# Fitting an antibody to a LytTR family regulator

An arginine at the start of a helix, with a second arginine beside it, marks this site on a LytTR family transcriptional regulator from Faecalicoccus. The binder is an antibody Fv. All structures and outcomes here are computed predictions, untested by experiment.

Target: MKVQIQIEKDCTETQVIIITKALSASIQELASRIEKEPLSVLTGIQDEKHVLIKSEEIFRIYADHGKVWIQTKKGLFQIRKTLYQIEELLDEKQFVRISHSEIISLSKIVNFDLSFNGTICVNCIDGSKSYVSRRYVPKIKEILGM

Starting design: VH: QVQLVQSGAEVKKPGSSVKVSCKASGYTLSDYELHWVRQAPGQGLEWIGYIDIEEGKIEYNQKFKDKATITADESTNTAYMELSSLRSEDTAVYYCARADDAFDYWGQGTLVTVSS VL: DIQMTQSPSTLSASVGDRVTITCSASSSVPFVHWYQQKPGKAPKLLIYTTSKLESGVPARFSGSGSGTEFTLTISSLQPDDFATYYCHQGFIDPLTFGQGTKVEVK

Predicted structure:
Amino acid sequence: MKVQIQIEKDCTETQVIIITKALSASIQELASRIEKEPLSVLTGIQDEKHVLIKSEEIFRIYADHGKVWIQTKKGLFQIRKTLYQIEELLDEKQFVRISHSEIISLSKIVNFDLSFNGTICVNCIDGSKSYVSRRYVPKIKEILGM
Amino acid sequence: QVQLVQSGAEVKKPGSSVKVSCKASGYTLSDYELHWVRQAPGQGLEWIGYIDIEEGKIEYNQKFKDKATITADESTNTAYMELSSLRSEDTAVYYCARADDAFDYWGQGTLVTVSS
Amino acid sequence: DIQMTQSPSTLSASVGDRVTITCSASSSVPFVHWYQQKPGKAPKLLIYTTSKLESGVPARFSGSGSGTEFTLTISSLQPDDFATYYCHQGFIDPLTFGQGTKVEVK
């Protein structure tokens, strides 16, 4: 298999083109890995410095007045991506979207409290609480096997 | 900047209809629920219903189910609410609001006056 | 339907006063939101999810409560705070607002 990288200054979106004689199971698997590989590292901005942030360091990612923030033990980092873009990049086995404005690391959740009228309260290891917005409740119930 | 800009005030006769527009800028309308709320003169806030374009859902307060029709046009990033069979009791300021449970951005309001 | 009842309906206060507004739900809700509205203006979100302060809102505003009882507190009333305040449950259809609390000059 030959790999060729072309740099085009007017490029608006990075593309991968697979040229093959026939569609095979191995080519389908390759295409799937290219489209779905979750990132293990994100780039955040703090004090105008670009910082590489490992996914295991992330407590949550949230939107606040047009900006998106990554919360870690080391502090808050800005990221210049939407929550929709970040959700597509992150491992869905490690992270869950709980509202339009918040993604939480599953490893940072103590429990899900379902004792409230149709909502789910997420209790986190730092003692904080977040409520799942009604649009995302079905997704959380699916993760819980309900 | 996120902004919701509504159409201008309307004066209508009983029995007619009105269509209020709500144009979103600074975000894509399908990314959030878009709600409608009314406020009669000197009164509090009353929820009418919402549209969720991405989920294909439109839900109404039962009180307004036969009064209001909520639609949206993604190509113009604009939501609409049509009120039918207008009566004097429908005189109110009508707001659109963006929501993820809380209503974080509101339109400026559209006064609809129904008088004979 | 979940009825939201605010107390008091009208409150007279002076600059510097501590103001407390309560909101009672007819059955348990997971949280409430609070809005400020000035005459001729759209409501403005102050507090979401009971206690989280919306960005740009002064730190003198705070919220607390759970279950059926919720409170908005202004620790030291400022001239800009004379307005009508609404609590809101935004989770269980039909979404409902409290009837409002008007905070006016004493």
């Amino acid at each position: 298999m030959k790999v060729q990288i072309q740099i085009e200054k007017d490029c608006t979106e990075t593309q991968v083109i697979i040229i093959t004689k026939a569609l095979s199971a191995s080519i389908q698997e390759l295409a799937s890995r290219i489209e779905k590989e979750p990132l293990s590292v994100l780039t955040g901005i703090q004090d105008e410095k670009h910082v590489l942030i490992k996914s295991e360091e992330i407590f949550r990612i949230y939107a606040d007045h047009g900006k998106v923030w990554i919360q870690t033990k080391k502090g808050l980092f800005q990221i210049r991506k939407t929550l929709y873009q970040i959700e597509e990049l992150l491992d869905e086995k490690q992270f869950v979207r709980i509202s339009h404005s918040e993604i939480i690391s599953l490893s940072k959740i103590v429990n899900f409290d379902l004792s409230f009228n149709g909502t789910i309260c997420v209790n986190c290891i730092d003692g904080s609480k977040s409520y799942v917005s009604r649009r995302y409740v079905p997704k959380i119930k699916e993760i819980l096997g309900m | 900047q996120v902004q919701l800009v509504q159409s201008g005030a309307e004066v209508k006769k009983p029995g007619s209809s009105v269509k209020v527009s709500c144009k979103a800028s600074g975000y894509t309308l399908s990314d959030y629920e878009l709600h409608w709320v009314r406020q009669a003169p000197g009164q509090g806030l009353e929820w009418i219903g919402y549209i969720d374009i991405e989920e294909g859902k439109i839900e109404y307060n039962q009180k307004f189910k036969d009064k209001a029709t909520i639609t949206a046009d993604e190509s113009t990033n604009t939501a609409y609410m049509e009120l039918s069979s207008l009566r004097s009791e429908d005189t109110a300021v009508y707001y659109c609001a963006r929501a993820d449970d809380a209503f974080d951005y509101w339109g400026q309001g559209t006064l609809v006056t129904v008088s004979s | 339907d979940i009825q939201m009842t605010q107390s008091p309906s009208t409150l007279s206060a002076s600059v510097g006063d501590r103001v407390t507004i309560t909101c009672s739900a007819s059955s348990s809700v997971p949280f409430v939101h609070w809005y400020q509205q000035k005459p001729g203006k759209a409501p403005k979100l102050l507090i979401y999810t009971t206690s989280k302060l919306e960005s740009g809102v002064p730190a003198r505003f705070s919220g607390s409560g759970s279950g059926t009882e919720f409170t908005l507190t202004i620790s030291s009333l400022q001239p800009d705070d004379f307005a009508t305040y609404y609590c809101h449950q935004g989770f269980i259809d039909p979404l409902t607002f409290g009837q409002g609390t008007k905070v006016e000059v004493k």

Binder residues carry HC (heavy chain) or LC (light chain), and unprefixed residues are the target's. Numbering is sequential along each chain. Each mutant is built on and compared with the reference, the best design so far.

## The light-chain loops and their heavy-chain neighbours

Do LC S27T, LC S28T and LC D93E improve predicted binding? LC S27 has no stable contact, the LC S28 backbone hydrogen-bonds to N117, and LC D93 forms a salt bridge with R134.

No, this is a regression. The mutant cannot be placed reliably on the target, so contacts offer no explanation.

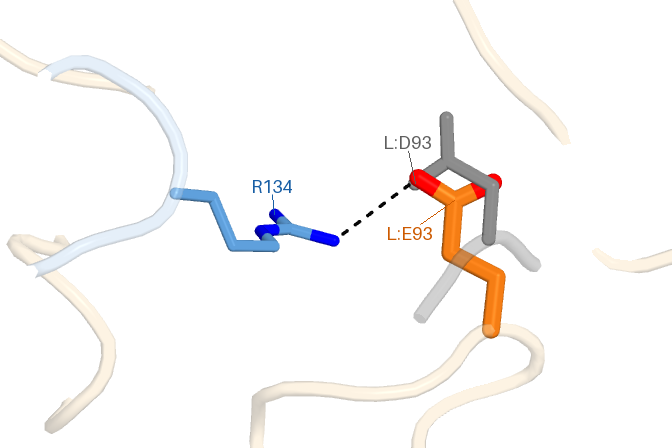
LC D93E beside R134, with the old side chain gray, the new one orange and the target blue. Only one of the repeated predictions is pictured each time, with dashes for its possible hydrogen bonds; the text follows the consensus of the predictions, so the two can differ.

Is a mutant with HC Y32V and LC F31L predicted to beat the reference? The old rings rest against H100 and Y131, respectively.

No, it is a step backward. No dependable arrangement emerges, perhaps because aliphatic side chains match those flat target rings less well.

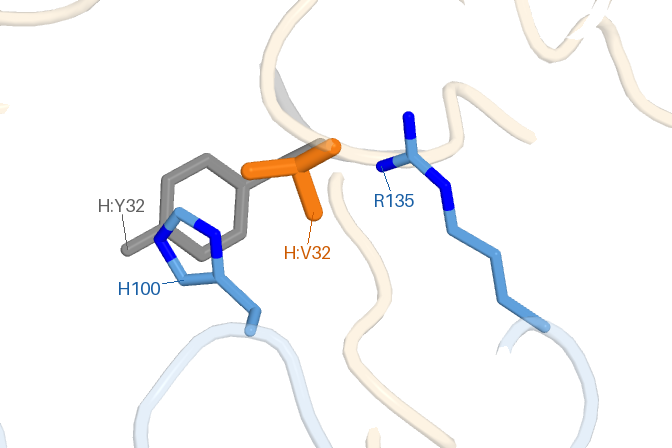
HC Y32V near H100 and R135.

Do HC S30Y, HC D100N and LC F91K weaken modelled binding? HC S30 grazes R135. HC D100 hydrogen-bonds to S99, S133 and the backbone of H100 and S101, while LC F91 covers G118, T119, S133 and R134.

Yes, severely, and the binder's placement becomes uncertain. Neutralizing a well-connected aspartate and bringing lysine near R134 are both plausible causes.

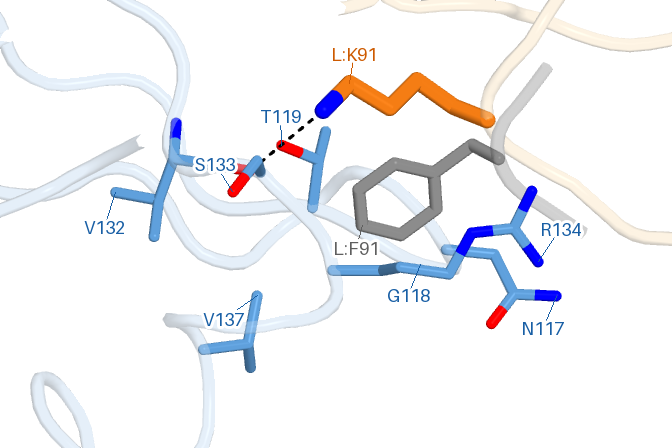
LC F91K among G118, T119, S133 and R134.

What happens to predicted affinity with LC P30A and LC F91L? The proline, in CDR-L1, touches T119, which the CDR-L3 phenylalanine also covers.

Affinity rises, and both swaps enter the reference. LC A30 meets F116 and Y131, while LC L91 keeps to G118 and T119. Smaller side chains may let the binder settle differently: the HC S30 backbone gains a hydrogen bond to R135, although HC E55 loses its salt bridge there.

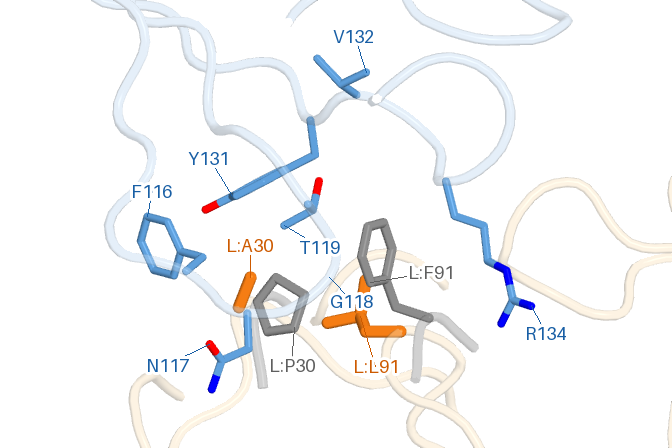
LC F91L and LC P30A beside F116, G118, T119 and Y131.

Do HC E54D and LC L91Y improve computed binding? HC E54 lies against R135 and pairs with its charge, and LC L91 sits on G118 and T119.

No, binding regresses. HC D54 keeps the salt bridge but loses the packing. LC Y91 adds hydrogen bonds to the G118 and V132 backbone, which apparently fail to offset the shorter acid or the bulkier ring.

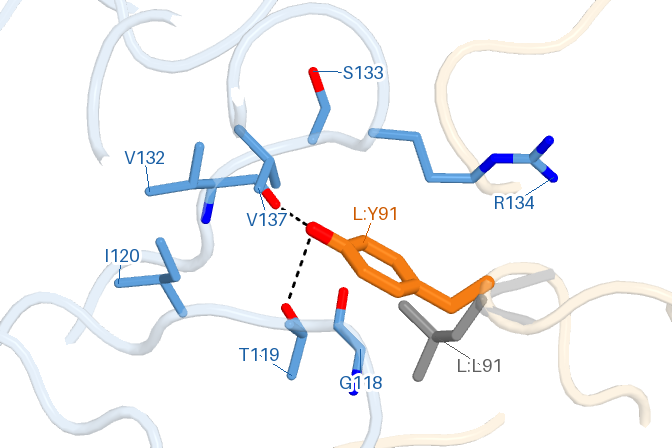
LC L91Y among G118, T119, V132 and R134.

## CDR-H3 and CDR-L1 around the Y131 strand

Are HC D31E, HC D101F, LC E54Q and LC I92E a predicted advance on the reference? HC D31 touches H100 and bonds to R135 through its backbone. HC D101 contacts S133, LC I92 contacts N117, and LC E54 has no lasting partner.

Yes, an improvement, and all are carried forward. HC F101 spreads across S99, Y131, V132 and S133, and LC E92 hydrogen-bonds to N117. HC E31 keeps the backbone bond, while LC Q54 stays free. The ring probably buries useful surface, though its share cannot be separated.

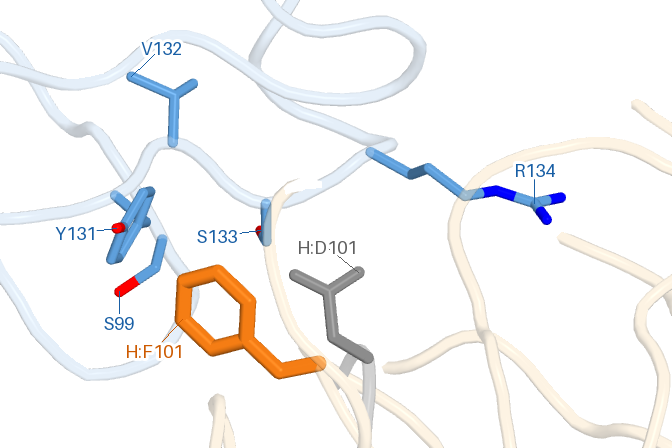
HC D101F beside S99, Y131, V132 and S133.

Do HC Y50F, HC F101S and LC L91F weaken predicted binding? HC Y50 hydrogen-bonds to R134, HC F101 covers the strand, and LC L91 rests on G118 and T119.

Yes, greatly, and the binder shifts. HC F50 touches R134 without the hydrogen bond, HC S101 loses contact, and LC F91 extends to N117, which loses its bond to LC E92. Uncovering the strand is a likely cost.

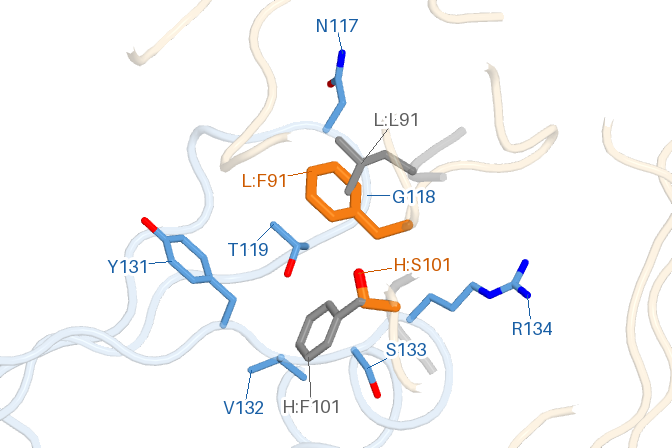
LC L91F and HC F101S near N117, T119, Y131 and S133.

How does expected affinity respond to HC S30N, HC Y32F and LC F31P? The HC S30 backbone bonds to R135, HC Y32 touches H100, and LC F31 lies on T119 and Y131.

It falls. Both HC positions keep their contacts, but LC P31 retains only Y131, suggesting that the lost ring matters.

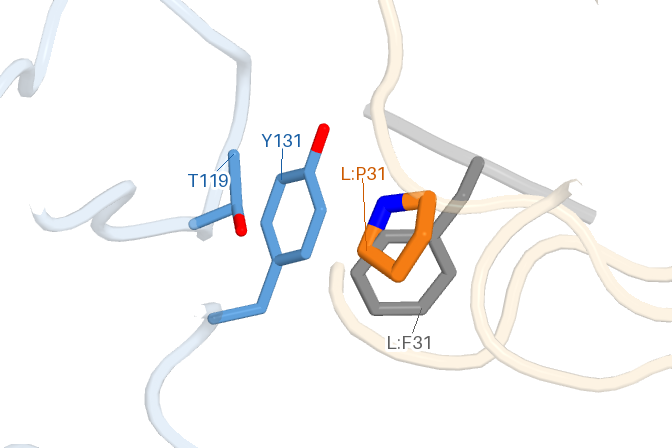
LC F31P beside T119 and Y131.

Do LC A30M, LC F31I and LC G90L improve modelled binding? LC A30 touches F116, LC F31 spans T119 and Y131, and LC G90 skims R134.

No, they set it back. LC M30 adds T119, C121 and Y131, and LC L90 presses on R134, but LC I31 misses T119. Extra bulk nearby seems unable to replace the ring.

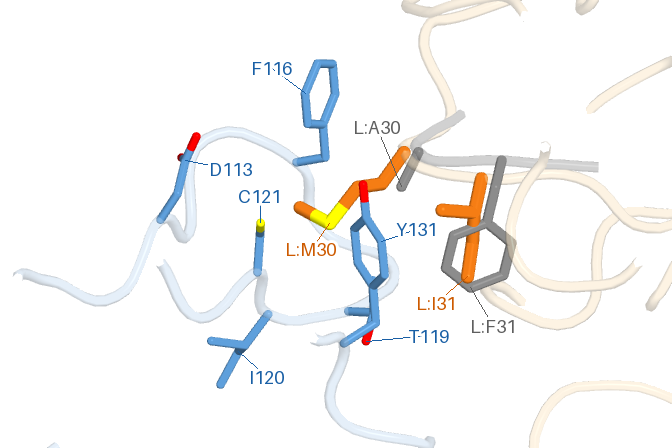
LC A30M and LC F31I near F116, T119, C121 and Y131.

## The heavy-chain rim by H100 and R135

Are HC Y32S, HC E55F and LC V29L predicted to improve on the reference? HC Y32 leans on H100, HC E55 hardly reaches R135, and LC V29 makes no consistent contact.

Yes, and this mutant becomes the reference. HC F55 lies against R135, HC S32 only brushes Y84, H100 and R135, and LC L29 still lacks a partner. Aromatic rings pair well with arginine's flat, charged end, which may contribute.

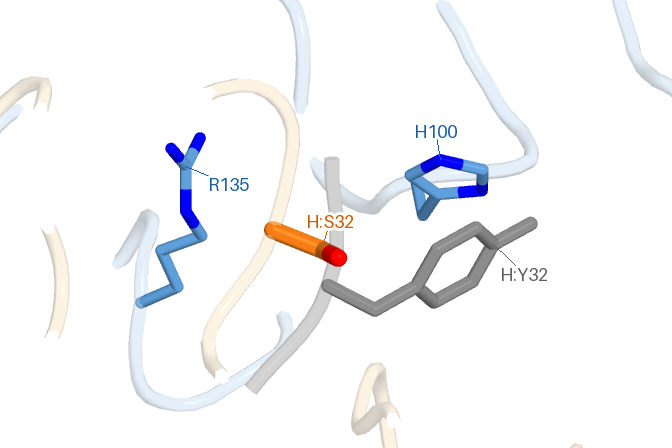
HC Y32S near H100 and R135.

Do HC S32Y and HC E54K weaken computed binding? The serine makes only glancing contacts, while the glutamate forms a salt bridge with R135.

No, binding looks unaffected, and the reference stays. HC Y32 hydrogen-bonds to H100, and HC K54 rests against R135 without a bridge. The effects may cancel, or both may be small.

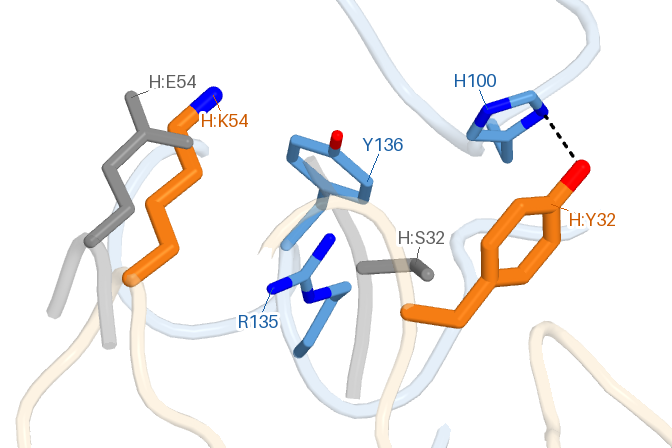
HC S32Y and HC E54K near H100, R135 and Y136.

## The centre of the site and the F116 loop

What happens to predicted affinity with HC F101G and LC A30F? HC F101 covers S99 and Y131 through S133, and LC A30 meets F116.

It drops. LC F30 reaches widely, including D113, C121 and Y131, but HC G101 loses contact and HC D100 loses its hydrogen bonds to H100 and S133. The HC F101 ring may help position its neighbour in this design.

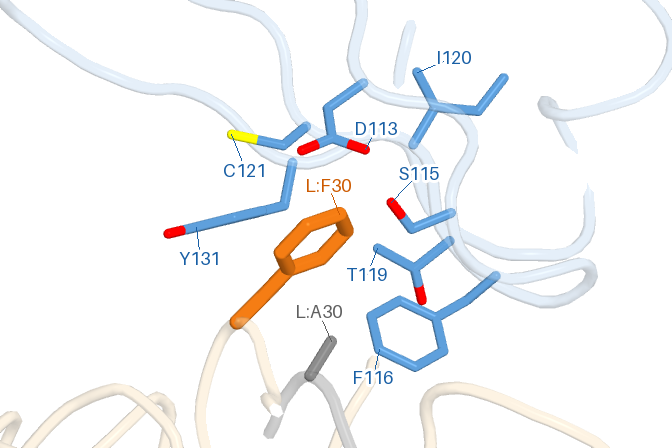
LC A30F among D113, F116, C121 and Y131.

Do LC F31D and LC L95D improve expected binding? LC F31 sits on T119 and Y131, and LC L95 grazes R134.

No, this is a large regression. LC D31 lets go of the target, and LC D95 bridges to R134 as LC D93 stops doing so. The mutant seems to give up aromatic packing while merely trading salt bridges.

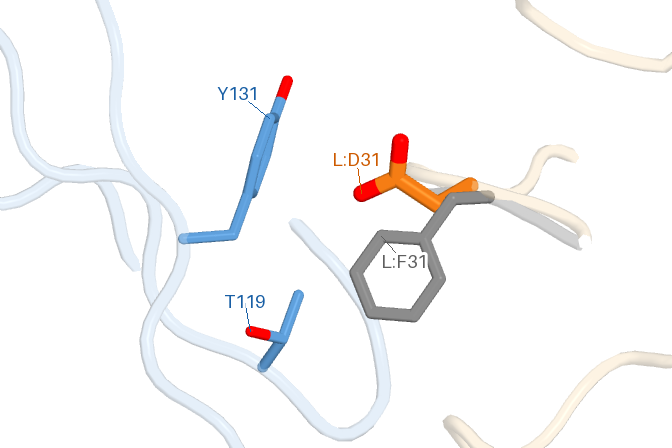
LC F31D beside T119 and Y131.

Do HC S32F, HC D100F and LC L91F outdo the reference in predicted binding? HC S32 brushes H100, HC D100 bonds to S133 and the H100 backbone, and LC L91 touches G118 and T119.

No, they are a long step backward. HC F32 meets H100, HC F100 covers S99 through S101, and LC F91 adds S133 and R134. Phenylalanine cannot supply the aspartate's hydrogen bonds, a likely penalty on this polar patch.

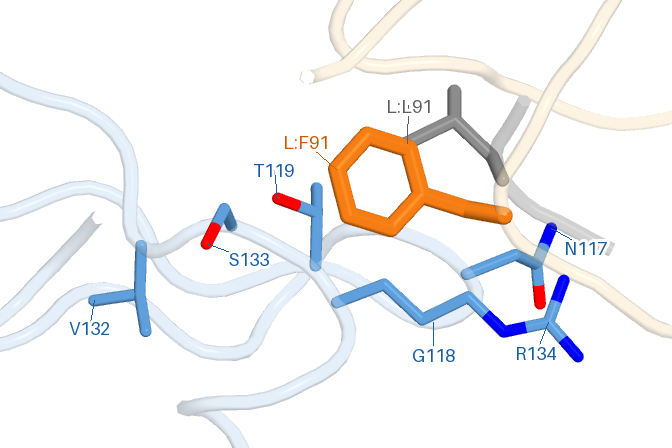
LC L91F among G118, T119, S133 and R134.

Do HC F55Q and LC L91E weaken modelled binding? HC F55 rests on R135, and LC L91 on G118 and T119.

Yes, they do. HC Q55 only skims R135 and P138, and LC E91 scarcely meets the F116 loop. Both polar replacements appear to sacrifice close packing.

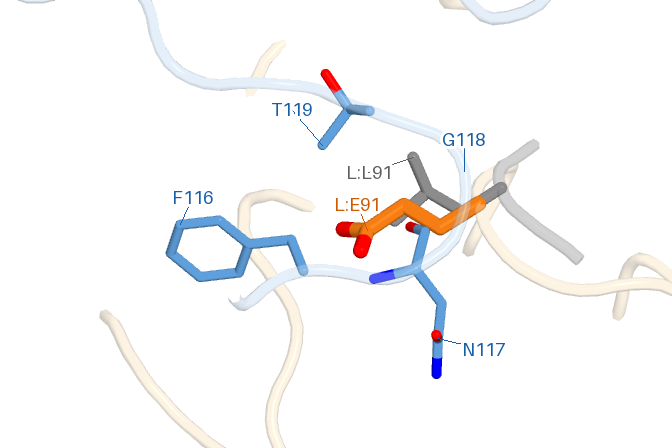
LC L91E beside F116, N117, G118 and T119.

## CDR-H1 and CDR-H2 beside the arginines

What becomes of predicted affinity with HC S32D, HC Y50L and HC F55L? HC S32 lightly touches H100, HC Y50 now only grazes R134, and HC F55 lies on R135.

It holds steady, and the reference is kept. HC D32 hydrogen-bonds to H100, HC L50 remains marginal, and HC L55 still lies on R135, so nonpolar contact may suffice there. R134 gains a salt bridge with HC E59, possibly offset by the nearby positive HC K57.

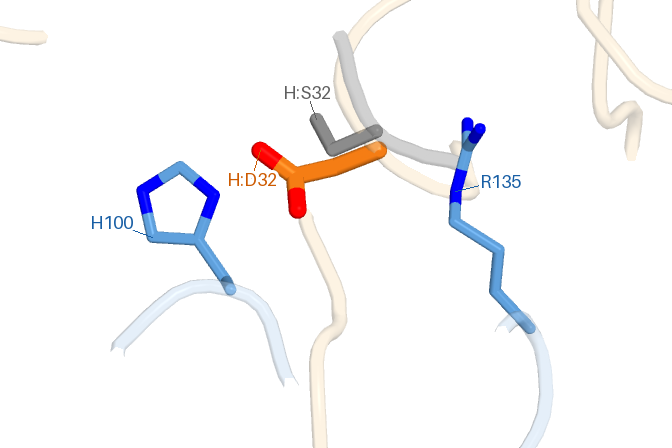
HC S32D near H100 and R135.

Do HC E31Y and HC Y50E improve computed binding? HC E31 touches Y84 and bonds to it through the backbone, while HC Y50 skims R134.

No, binding regresses. HC Y31 stays on Y84 with its backbone bonded to H100, and HC E50 bridges to R134. HC D100 loses contact with S99, but the contacts do not clearly explain the decline.

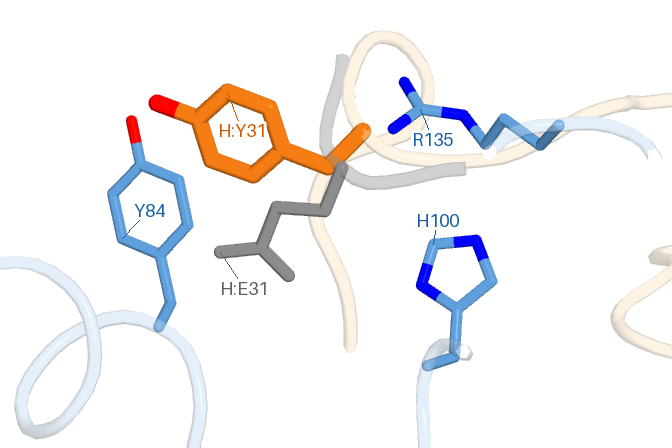
HC E31Y near Y84, H100 and R135.

## The whole interface

The best design carries HC D31E, HC Y32S, HC E55F and HC D101F, with LC V29L, LC P30A, LC E54Q, LC F91L and LC I92E. It is predicted to bind far better than the start, with a confidently modelled interface.

Final design: VH: QVQLVQSGAEVKKPGSSVKVSCKASGYTLSESELHWVRQAPGQGLEWIGYIDIEFGKIEYNQKFKDKATITADESTNTAYMELSSLRSEDTAVYYCARADFAFDYWGQGTLVTVSS VL: DIQMTQSPSTLSASVGDRVTITCSASSSLAFVHWYQQKPGKAPKLLIYTTSKLQSGVPARFSGSGSGTEFTLTISSLQPDDFATYYCHQGLEDPLTFGQGTKVEVK

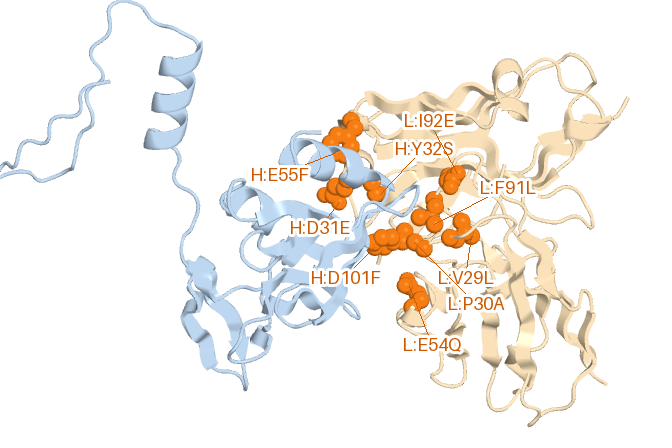
The final complex, with the target pale blue, the binder pale orange and side chains that differ from the start as orange spheres.

What does this target want from a binder? Since swaps always come in groups, each preference is an inference. In CDR-H3, the predictions favor HC D100 for hydrogen bonds to S133 and the H100 backbone, beside aromatic HC F101 over the Y131 strand. They also favor aromatic LC F31 on T119 and Y131, small LC A30 by F116, and medium-sized, nonpolar LC L91 on G118 and T119.

Around this core, LC E92 bonds to N117, LC D93 pairs with R134, and HC D52 and HC E54 pair with R135 beside nonpolar HC F55. HC positions 32 and 54 show some tolerance. The predictions disfavor replacing HC D100, removing the HC F101 or LC F31 ring, enlarging LC A30, or putting a ring or charge at LC position 91. Added contacts and salt bridges do not reliably make up for disturbing that core.